Q: An arginine flanked by glycine and valine sits in a loop of the target, a dihydrodipicolinate synthase family protein from Eubacteriales. How does a nanobody meet it?

The target sequence is: MNTEFIKGIIVPILTPVDKNEVIDEGKMRKQVDFVIDGGFSGILAFGSNGEFYMTEEDEMMKALKIMLNHASGRVPVYMGIGAISTKKCIRIAKAAAAAGADGISVLQPMFLKPTEEELYLHFKRIADAVSDTPMLLYNNPG

The starting nanobody is: QVQLQESGGGLVQPGGSLRLSCAASGTIVSLSLMGWYRQAPGKERELVASISRAGRIYYAESVEGRFTISRDNVKNTLYLQMNSLKPEDTAMYYCRDLFTQSWGQGTQVTVSS

The two are predicted to dock like this:
Amino acid sequence: MNTEFIKGIIVPILTPVDKNEVIDEGKMRKQVDFVIDGGFSGILAFGSNGEFYMTEEDEMMKALKIMLNHASGRVPVYMGIGAISTKKCIRIAKAAAAAGADGISVLQPMFLKPTEEELYLHFKRIADAVSDTPMLLYNNPG
Amino acid sequence: QVQLQESGGGLVQPGGSLRLSCAASGTIVSLSLMGWYRQAPGKERELVASISRAGRIYYAESVEGRFTISRDNVKNTLYLQMNSLKPEDTAMYYCRDLFTQSWGQGTQVTVSS
Repeated sequence: MNTEFIKGIIVPILTPVDKNEVIDEGKMRKQVDFVIDGGFSGILAFGSNGEFYMTEEDEMMKALKIMLNHASGRVPVYMGIGAISTKKCIRIAKAAAAAGADGISVLQPMFLKPTEEELYLHFKRIADAVSDTPMLLYNNPG
Repeated sequence: QVQLQESGGGLVQPGGSLRLSCAASGTIVSLSLMGWYRQAPGKERELVASISRAGRIYYAESVEGRFTISRDNVKNTLYLQMNSLKPEDTAMYYCRDLFTQSWGQGTQVTVSS
């Protein structure tokens, strides 16, 4: 068997907007096509803390649904969840799971310095709330 | 980690049927997006069909209408029902967990007269 596989690169996609800051679905679909045609292993929506914090929840779900519909199961689409309160992370994670996200990528809180126990409880509570959706723990050195 | 084991391949005449199975096991068995891929001699692996946990299904154009993907989340098993088989369906068929990027070892399907 040939063991030469394309390495599993998950490509973060920024949400393109027009001059009125409305989601540009056409450009978004082209970005999804680029990932699929390039043989990459997945798409990460809102993997940038800046974008996550600056985007309203309803716009994030709209973008996620566009990506999911266009990818159509050809690659996984993950929802990035920035470092905010555990309660807000759970709400957004549940919304992403309900929209059909293939996974959740949770960034640890970088501007807060939680104890190891507090960090564990943060991730555990999120994971328990969306137990049917796989979760990645993302550590961004900052 | 997830471990994947395919079965159900074999030799079949054109127009025949086969049902492939992929049993998933391991310490973490949380199947999200699962897929069947195939690799014919001298060709690259190609996605044949996928099914998400939410039930979203994709088929490659070459198999749509002839193949049916399904999953049993209780048994952690992925299936591919292959009907109206053609010689061009001859390939090694692989199960893949697209979340863990794990592959099975494959099962051979040969369609010949």

A: With each chain numbered sequentially, that residue is target Arg74, and binder Leu47 and Tyr58 rest against it. Every structure and outcome here is computed, with predictions standing in for laboratory measurements. Each trial modifies the best design so far, the incumbent.

Q: What comes of p.Ser32Phe in CDR1, p.Arg56Ser in CDR2 and p.Leu98Val in CDR3?

A: The variant ranks far worse. In the incumbent, Ser32 hydrogen-bonds to the backbone of target Asp102, Arg56 lies against target Leu68 and Ser72, and Leu98 meets target Pro76. The variant cannot be placed reliably, and no single replacement can be blamed.

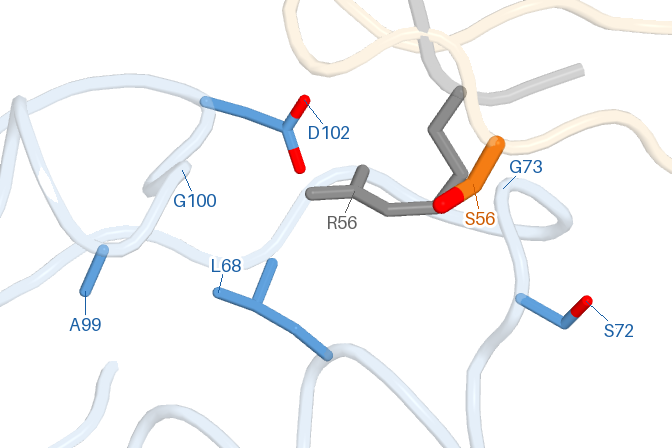
The p.Arg56Ser replacement, old side chain gray and new orange, with target residues including Leu68 and Ser72 in blue. Here and below, any dashes link polar atoms that lie close in one sampled model; the description keeps to bonds found in a majority of the models.

Q: And p.Gln101Glu in CDR3?

A: It is predicted to weaken binding greatly. Binder Gln101 only grazes target Ser41, yet glutamate leaves no dependable binding geometry. The two side chains are similar in shape, so the negative charge may be responsible.

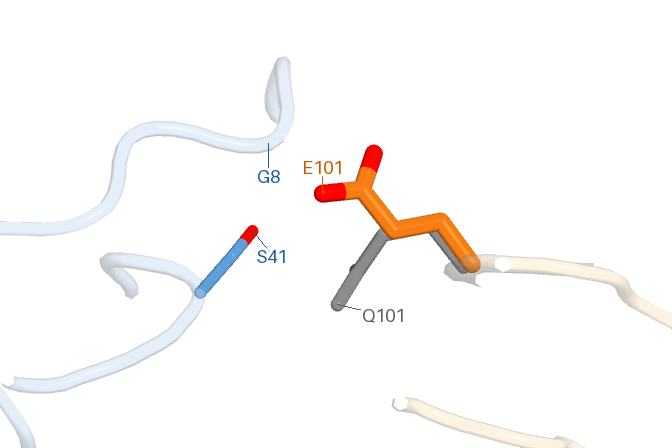
The p.Gln101Glu variant laid onto the incumbent's pose, near target Gly8 and Ser41.

Q: What about p.Ser50Gln in CDR2?

A: This is predicted to be strongly deleterious. Binder Ser50 hydrogen-bonds to the backbone of target Gly73, and with glutamine the complex becomes uncertain. A longer side chain probably fits poorly so close to the loop.

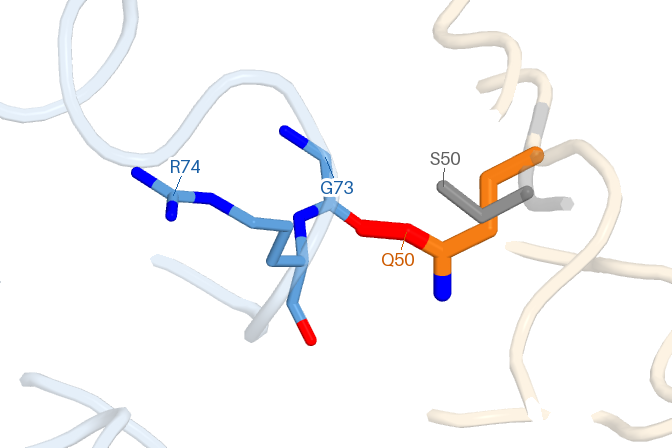
The p.Ser50Gln replacement beside target Gly73 and Arg74.

Q: How do p.Ser32His, p.Leu98Lys and p.Phe99Trp fare together?

A: They rank far worse. Binder Phe99, in CDR3, occupies a hydrophobic patch formed by target Tyr78, Pro134 and Leu136. Tryptophan might crowd it, lysine might be unwelcome beside target Pro76, or histidine might break Ser32's hydrogen bond. Without a trustworthy structure, these remain guesses.

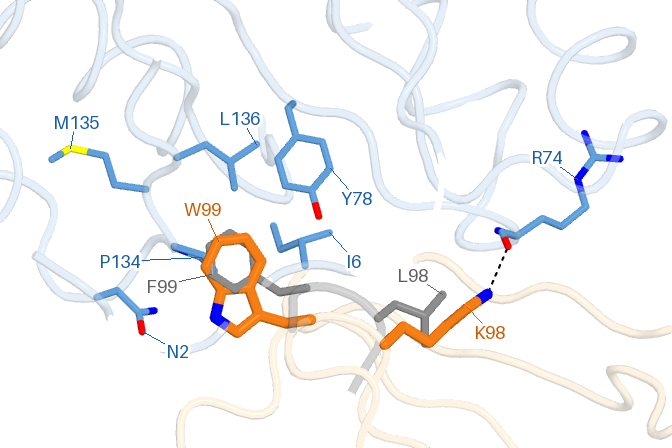
The p.Phe99Trp and p.Leu98Lys replacements with target Arg74, Tyr78, Pro134 and Leu136.

Q: What happens with p.Ser32Thr, p.Ser50Gly and p.Leu98Ile?

A: Predicted binding is much weaker, so the starting design remains the incumbent. No convincing arrangement emerges. Glycine lacks the hydroxyl that bonds to target Gly73, a plausible cost, though the two newly branched side chains could also contribute.

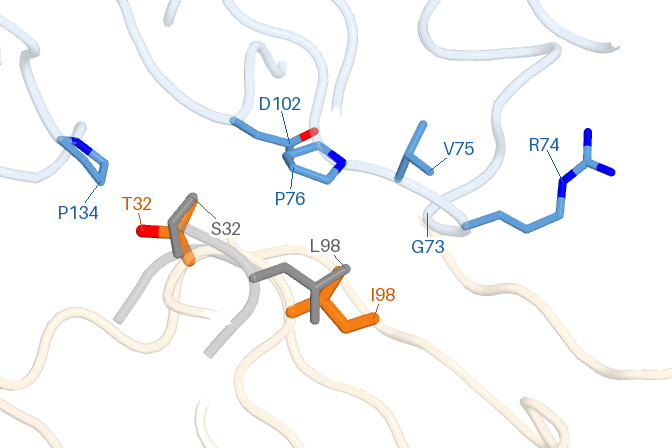
The p.Leu98Ile and p.Ser32Thr replacements with target Pro76, Asp102 and Pro134.

Q: And p.Ser30Arg in CDR1, with p.Gly55Leu in CDR2 and p.Phe99Leu?

A: This combination ranks better and becomes the incumbent. Binder Ser30 only brushes target Pro134, whereas the longer Arg30 hydrogen-bonds to the backbone of target Ser131. Leu99 keeps target Tyr78 and Pro134, trading Leu136 for Pro76 and Asp102. Binder Leu55 makes no lasting contact, and Arg56 slips off target Ser72. Arginine's reach or leucine's fit could explain the gain, but the trial does not separate them.

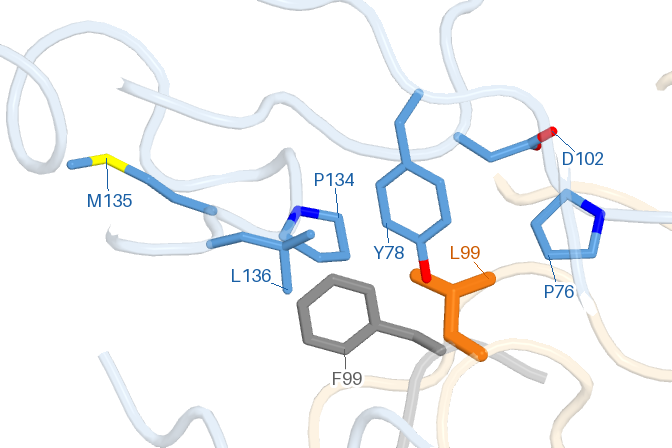
The p.Phe99Leu replacement among target Pro76, Tyr78, Asp102, Pro134 and Leu136.

Q: What does p.Leu98Met do?

A: It is predicted to strengthen binding and is carried forward. In the incumbent, Leu98 merely skims target Ser41 and the loop from Gly73 to Pro76. Methionine settles against Pro76, while binder Tyr58 gains contact with target Gly73. A flexible, unbranched chain may reach this loop more easily.

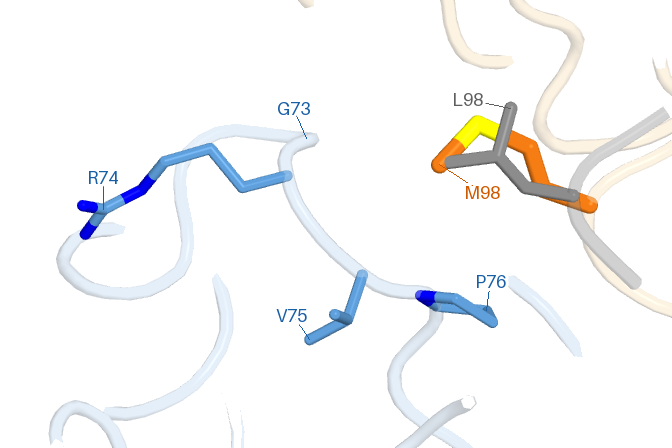
The p.Leu98Met replacement along target Gly73, Arg74, Val75 and Pro76.

Q: How about p.Leu31Ile in CDR1?

A: That ranks worse. Neither side chain touches the target consistently, but binder Ser32 loses its hydrogen bond to target Asp102, and binder Leu33 leaves target Val75. Branching next to the backbone may shift CDR1.

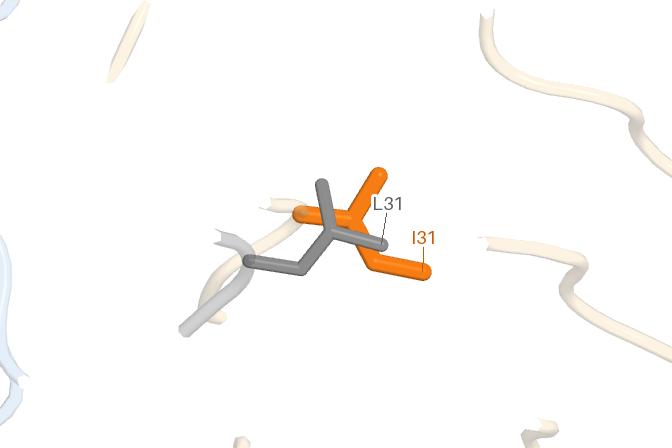
The p.Leu31Ile replacement, with no target residue close enough to draw.

Q: And p.Arg30Leu?

A: The variant is predicted to bind worse. Leucine lies against target Asp132, Thr133 and Pro134 but gives up arginine's hydrogen bond to Ser131. Nonpolar contact seems a poor exchange on this polar stretch.

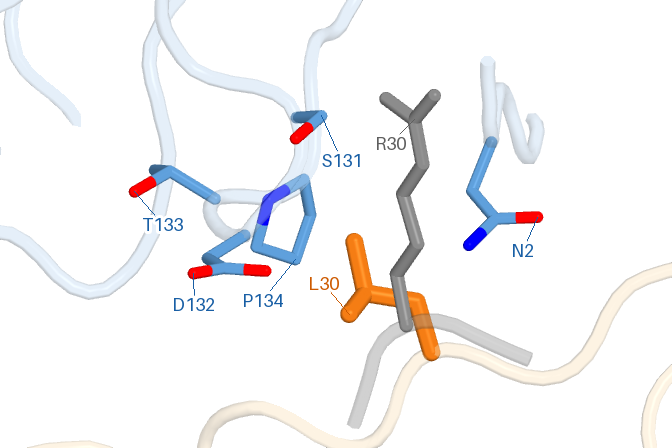
The p.Arg30Leu replacement near target Ser131, Asp132, Thr133 and Pro134.

Q: What follows from p.Arg96Ala, p.Met98Phe and p.Gln101Asp, all in CDR3?

A: They are predicted to be highly deleterious. Alanine removes binder Arg96's salt bridge to target Glu4, phenylalanine puts a rigid ring where methionine meets target Pro76, and the nanobody's placement becomes unreliable. The acid at position 101 echoes the earlier glutamate, though its share is unknown.

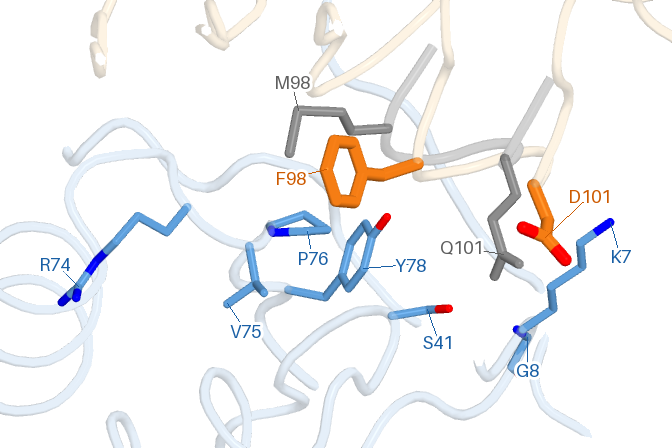
The p.Met98Phe and p.Gln101Asp replacements with target Lys7, Ser41, Arg74 and Pro76.

Q: Suppose p.Leu31Ile is paired with p.Thr100Arg in CDR3?

A: The pair ranks worse. Neither position engages the target steadily, before or after. Binder Arg30 gains a salt bridge to target Asp132, but Ser32 loses target Asp102 and Pro134, and Leu33 loses target Val75. These losses resemble those with isoleucine alone, suggesting the same disturbance.

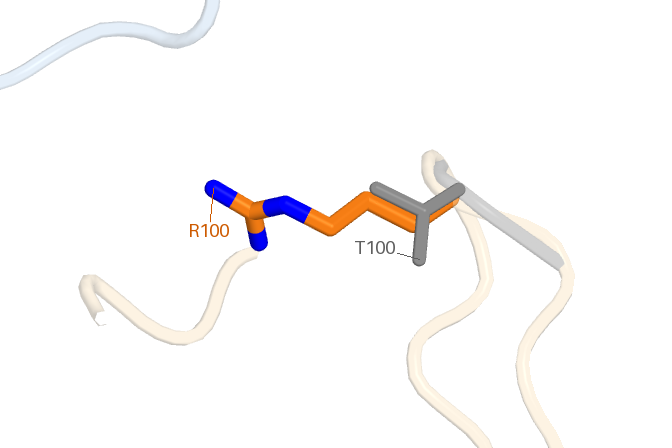
The p.Thr100Arg replacement, with no target residue near enough to show.

Q: What is the effect of p.Arg56Glu?

A: It is predicted to weaken binding. Binder Arg56, back against target Ser72 in this incumbent, gives way to a glutamate with no stable partner, and binder Tyr58 loses target Gly73. Either shorter reach or reversed charge could account for this.

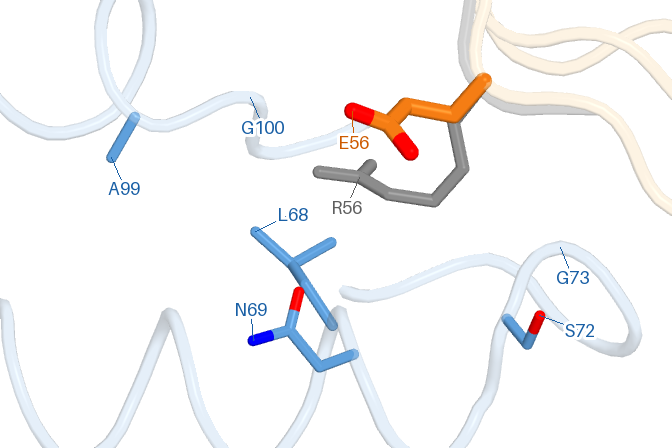
The p.Arg56Glu replacement with target Leu68, Asn69, Ser72 and Gly73.

Q: And p.Ile28Thr in CDR1 with p.Tyr58Phe in CDR2?

A: Together they are predicted to be beneficial, and both are kept. Position 28 has no persistent contact either way. The ring at 58, now without its hydroxyl, stays on target Arg74 and exchanges Gly73 for Ser72.

Elsewhere, binder Arg30 swaps its bond to target Ser131 for a salt bridge with Asp132, which binder Leu31 now also touches. Binder Arg53 gains a hydrogen bond to the backbone of target Ala97, while Ser32 releases target Asp102 and Pro134. The interface appears to resettle, and neither replacement can be credited alone.

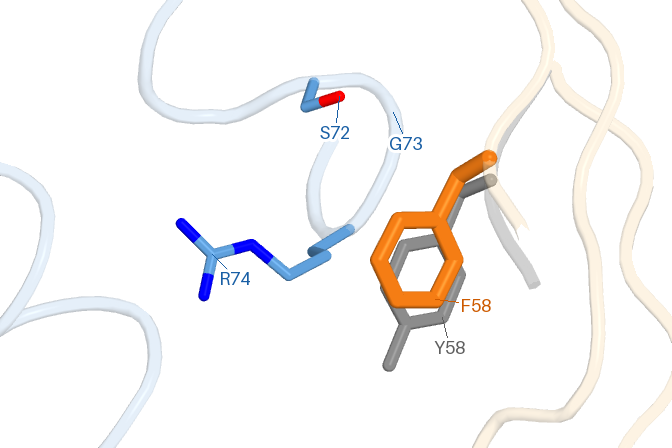
The p.Tyr58Phe replacement beside target Ser72, Gly73 and Arg74.

Q: What about p.Phe58Leu with p.Leu99Met?

A: The pair is predicted to be neutral, so the incumbent stays. Binder Leu58 retains target Ser72 and Arg74, and Met99 retains target Pro76, Tyr78 and Pro134 while adding Asp102. Both positions seem to tolerate another hydrophobic side chain, unless opposing effects cancel.

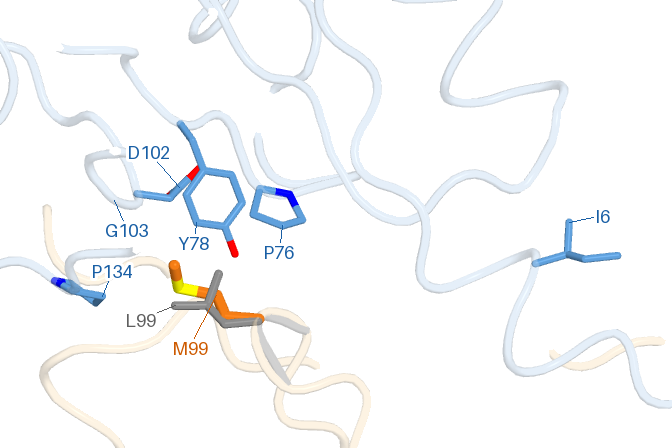
The p.Leu99Met replacement among target Pro76, Tyr78, Asp102 and Pro134.

Q: How do p.Arg53Lys in CDR2 and p.Leu99Tyr compare with the incumbent?

A: They rank far worse. Binder Arg53 hydrogen-bonds to the backbones of target Ala97 and Ala101, whereas lysine loses both bonds and simply rests on Asp132 and Thr133. Binder Tyr99 keeps leucine's contacts and adds a hydrogen bond to the backbone of target Asp102. Losing arginine's forked hydrogen-bond donor is a plausible cause, but tyrosine's bulk may also matter.

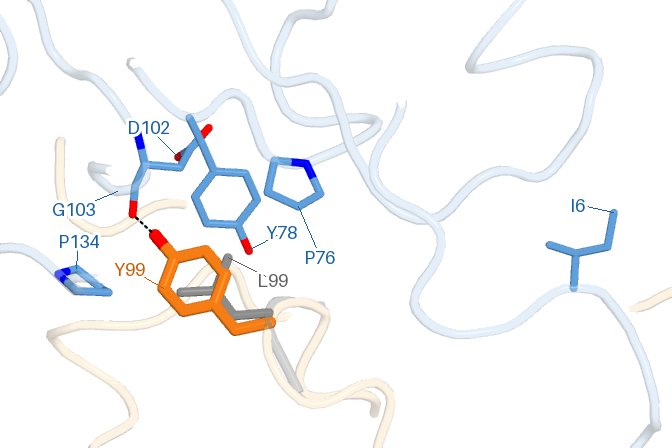
The p.Leu99Tyr replacement with target Pro76, Tyr78, Asp102 and Pro134.

Q: Which design ranks best overall?

A: The one carrying p.Ile28Thr, p.Ser30Arg, p.Gly55Leu, p.Tyr58Phe, p.Leu98Met and p.Phe99Leu. It ranks far better than the start, and its interface is predicted with confidence.

Its sequence is: QVQLQESGGGLVQPGGSLRLSCAASGTTVRLSLMGWYRQAPGKERELVASISRALRIFYAESVEGRFTISRDNVKNTLYLQMNSLKPEDTAMYYCRDMLTQSWGQGTQVTVSS

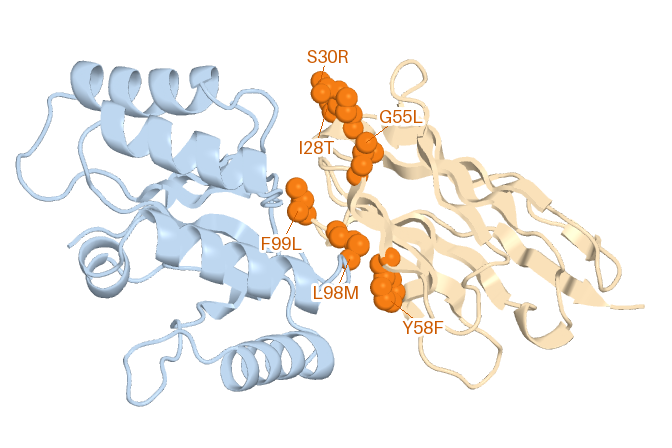
The whole final complex, target pale blue and binder pale orange, with side chains that differ from the start as orange spheres.

Q: What does this target want from a binder?

A: The predictions favor hydrophobic side chains around the target stretch from Ser72 to Tyr78, supplied by binder Leu33, Leu47, Phe58, Met98 and Leu99, the last also reaching target Pro134. Methionine is preferred to leucine at 98, while 58 and 99 appear to allow some variation.

Around that core, they favor a small Ser50 bonded to target Gly73, and long, positively charged side chains: binder Arg30 at target Asp132, Arg53 at the backbones of target Ala97 and Ala101, and Arg56 at target Leu68, Asn69 and Ser72.

Single replacements argue against glutamate at binder positions 56 and 101, glutamine at 50, leucine at 30 and isoleucine at 31. Replacing Ser32, Arg53 or Arg96, or putting tryptophan or tyrosine at 99, also looks risky, though that evidence comes only from combinations.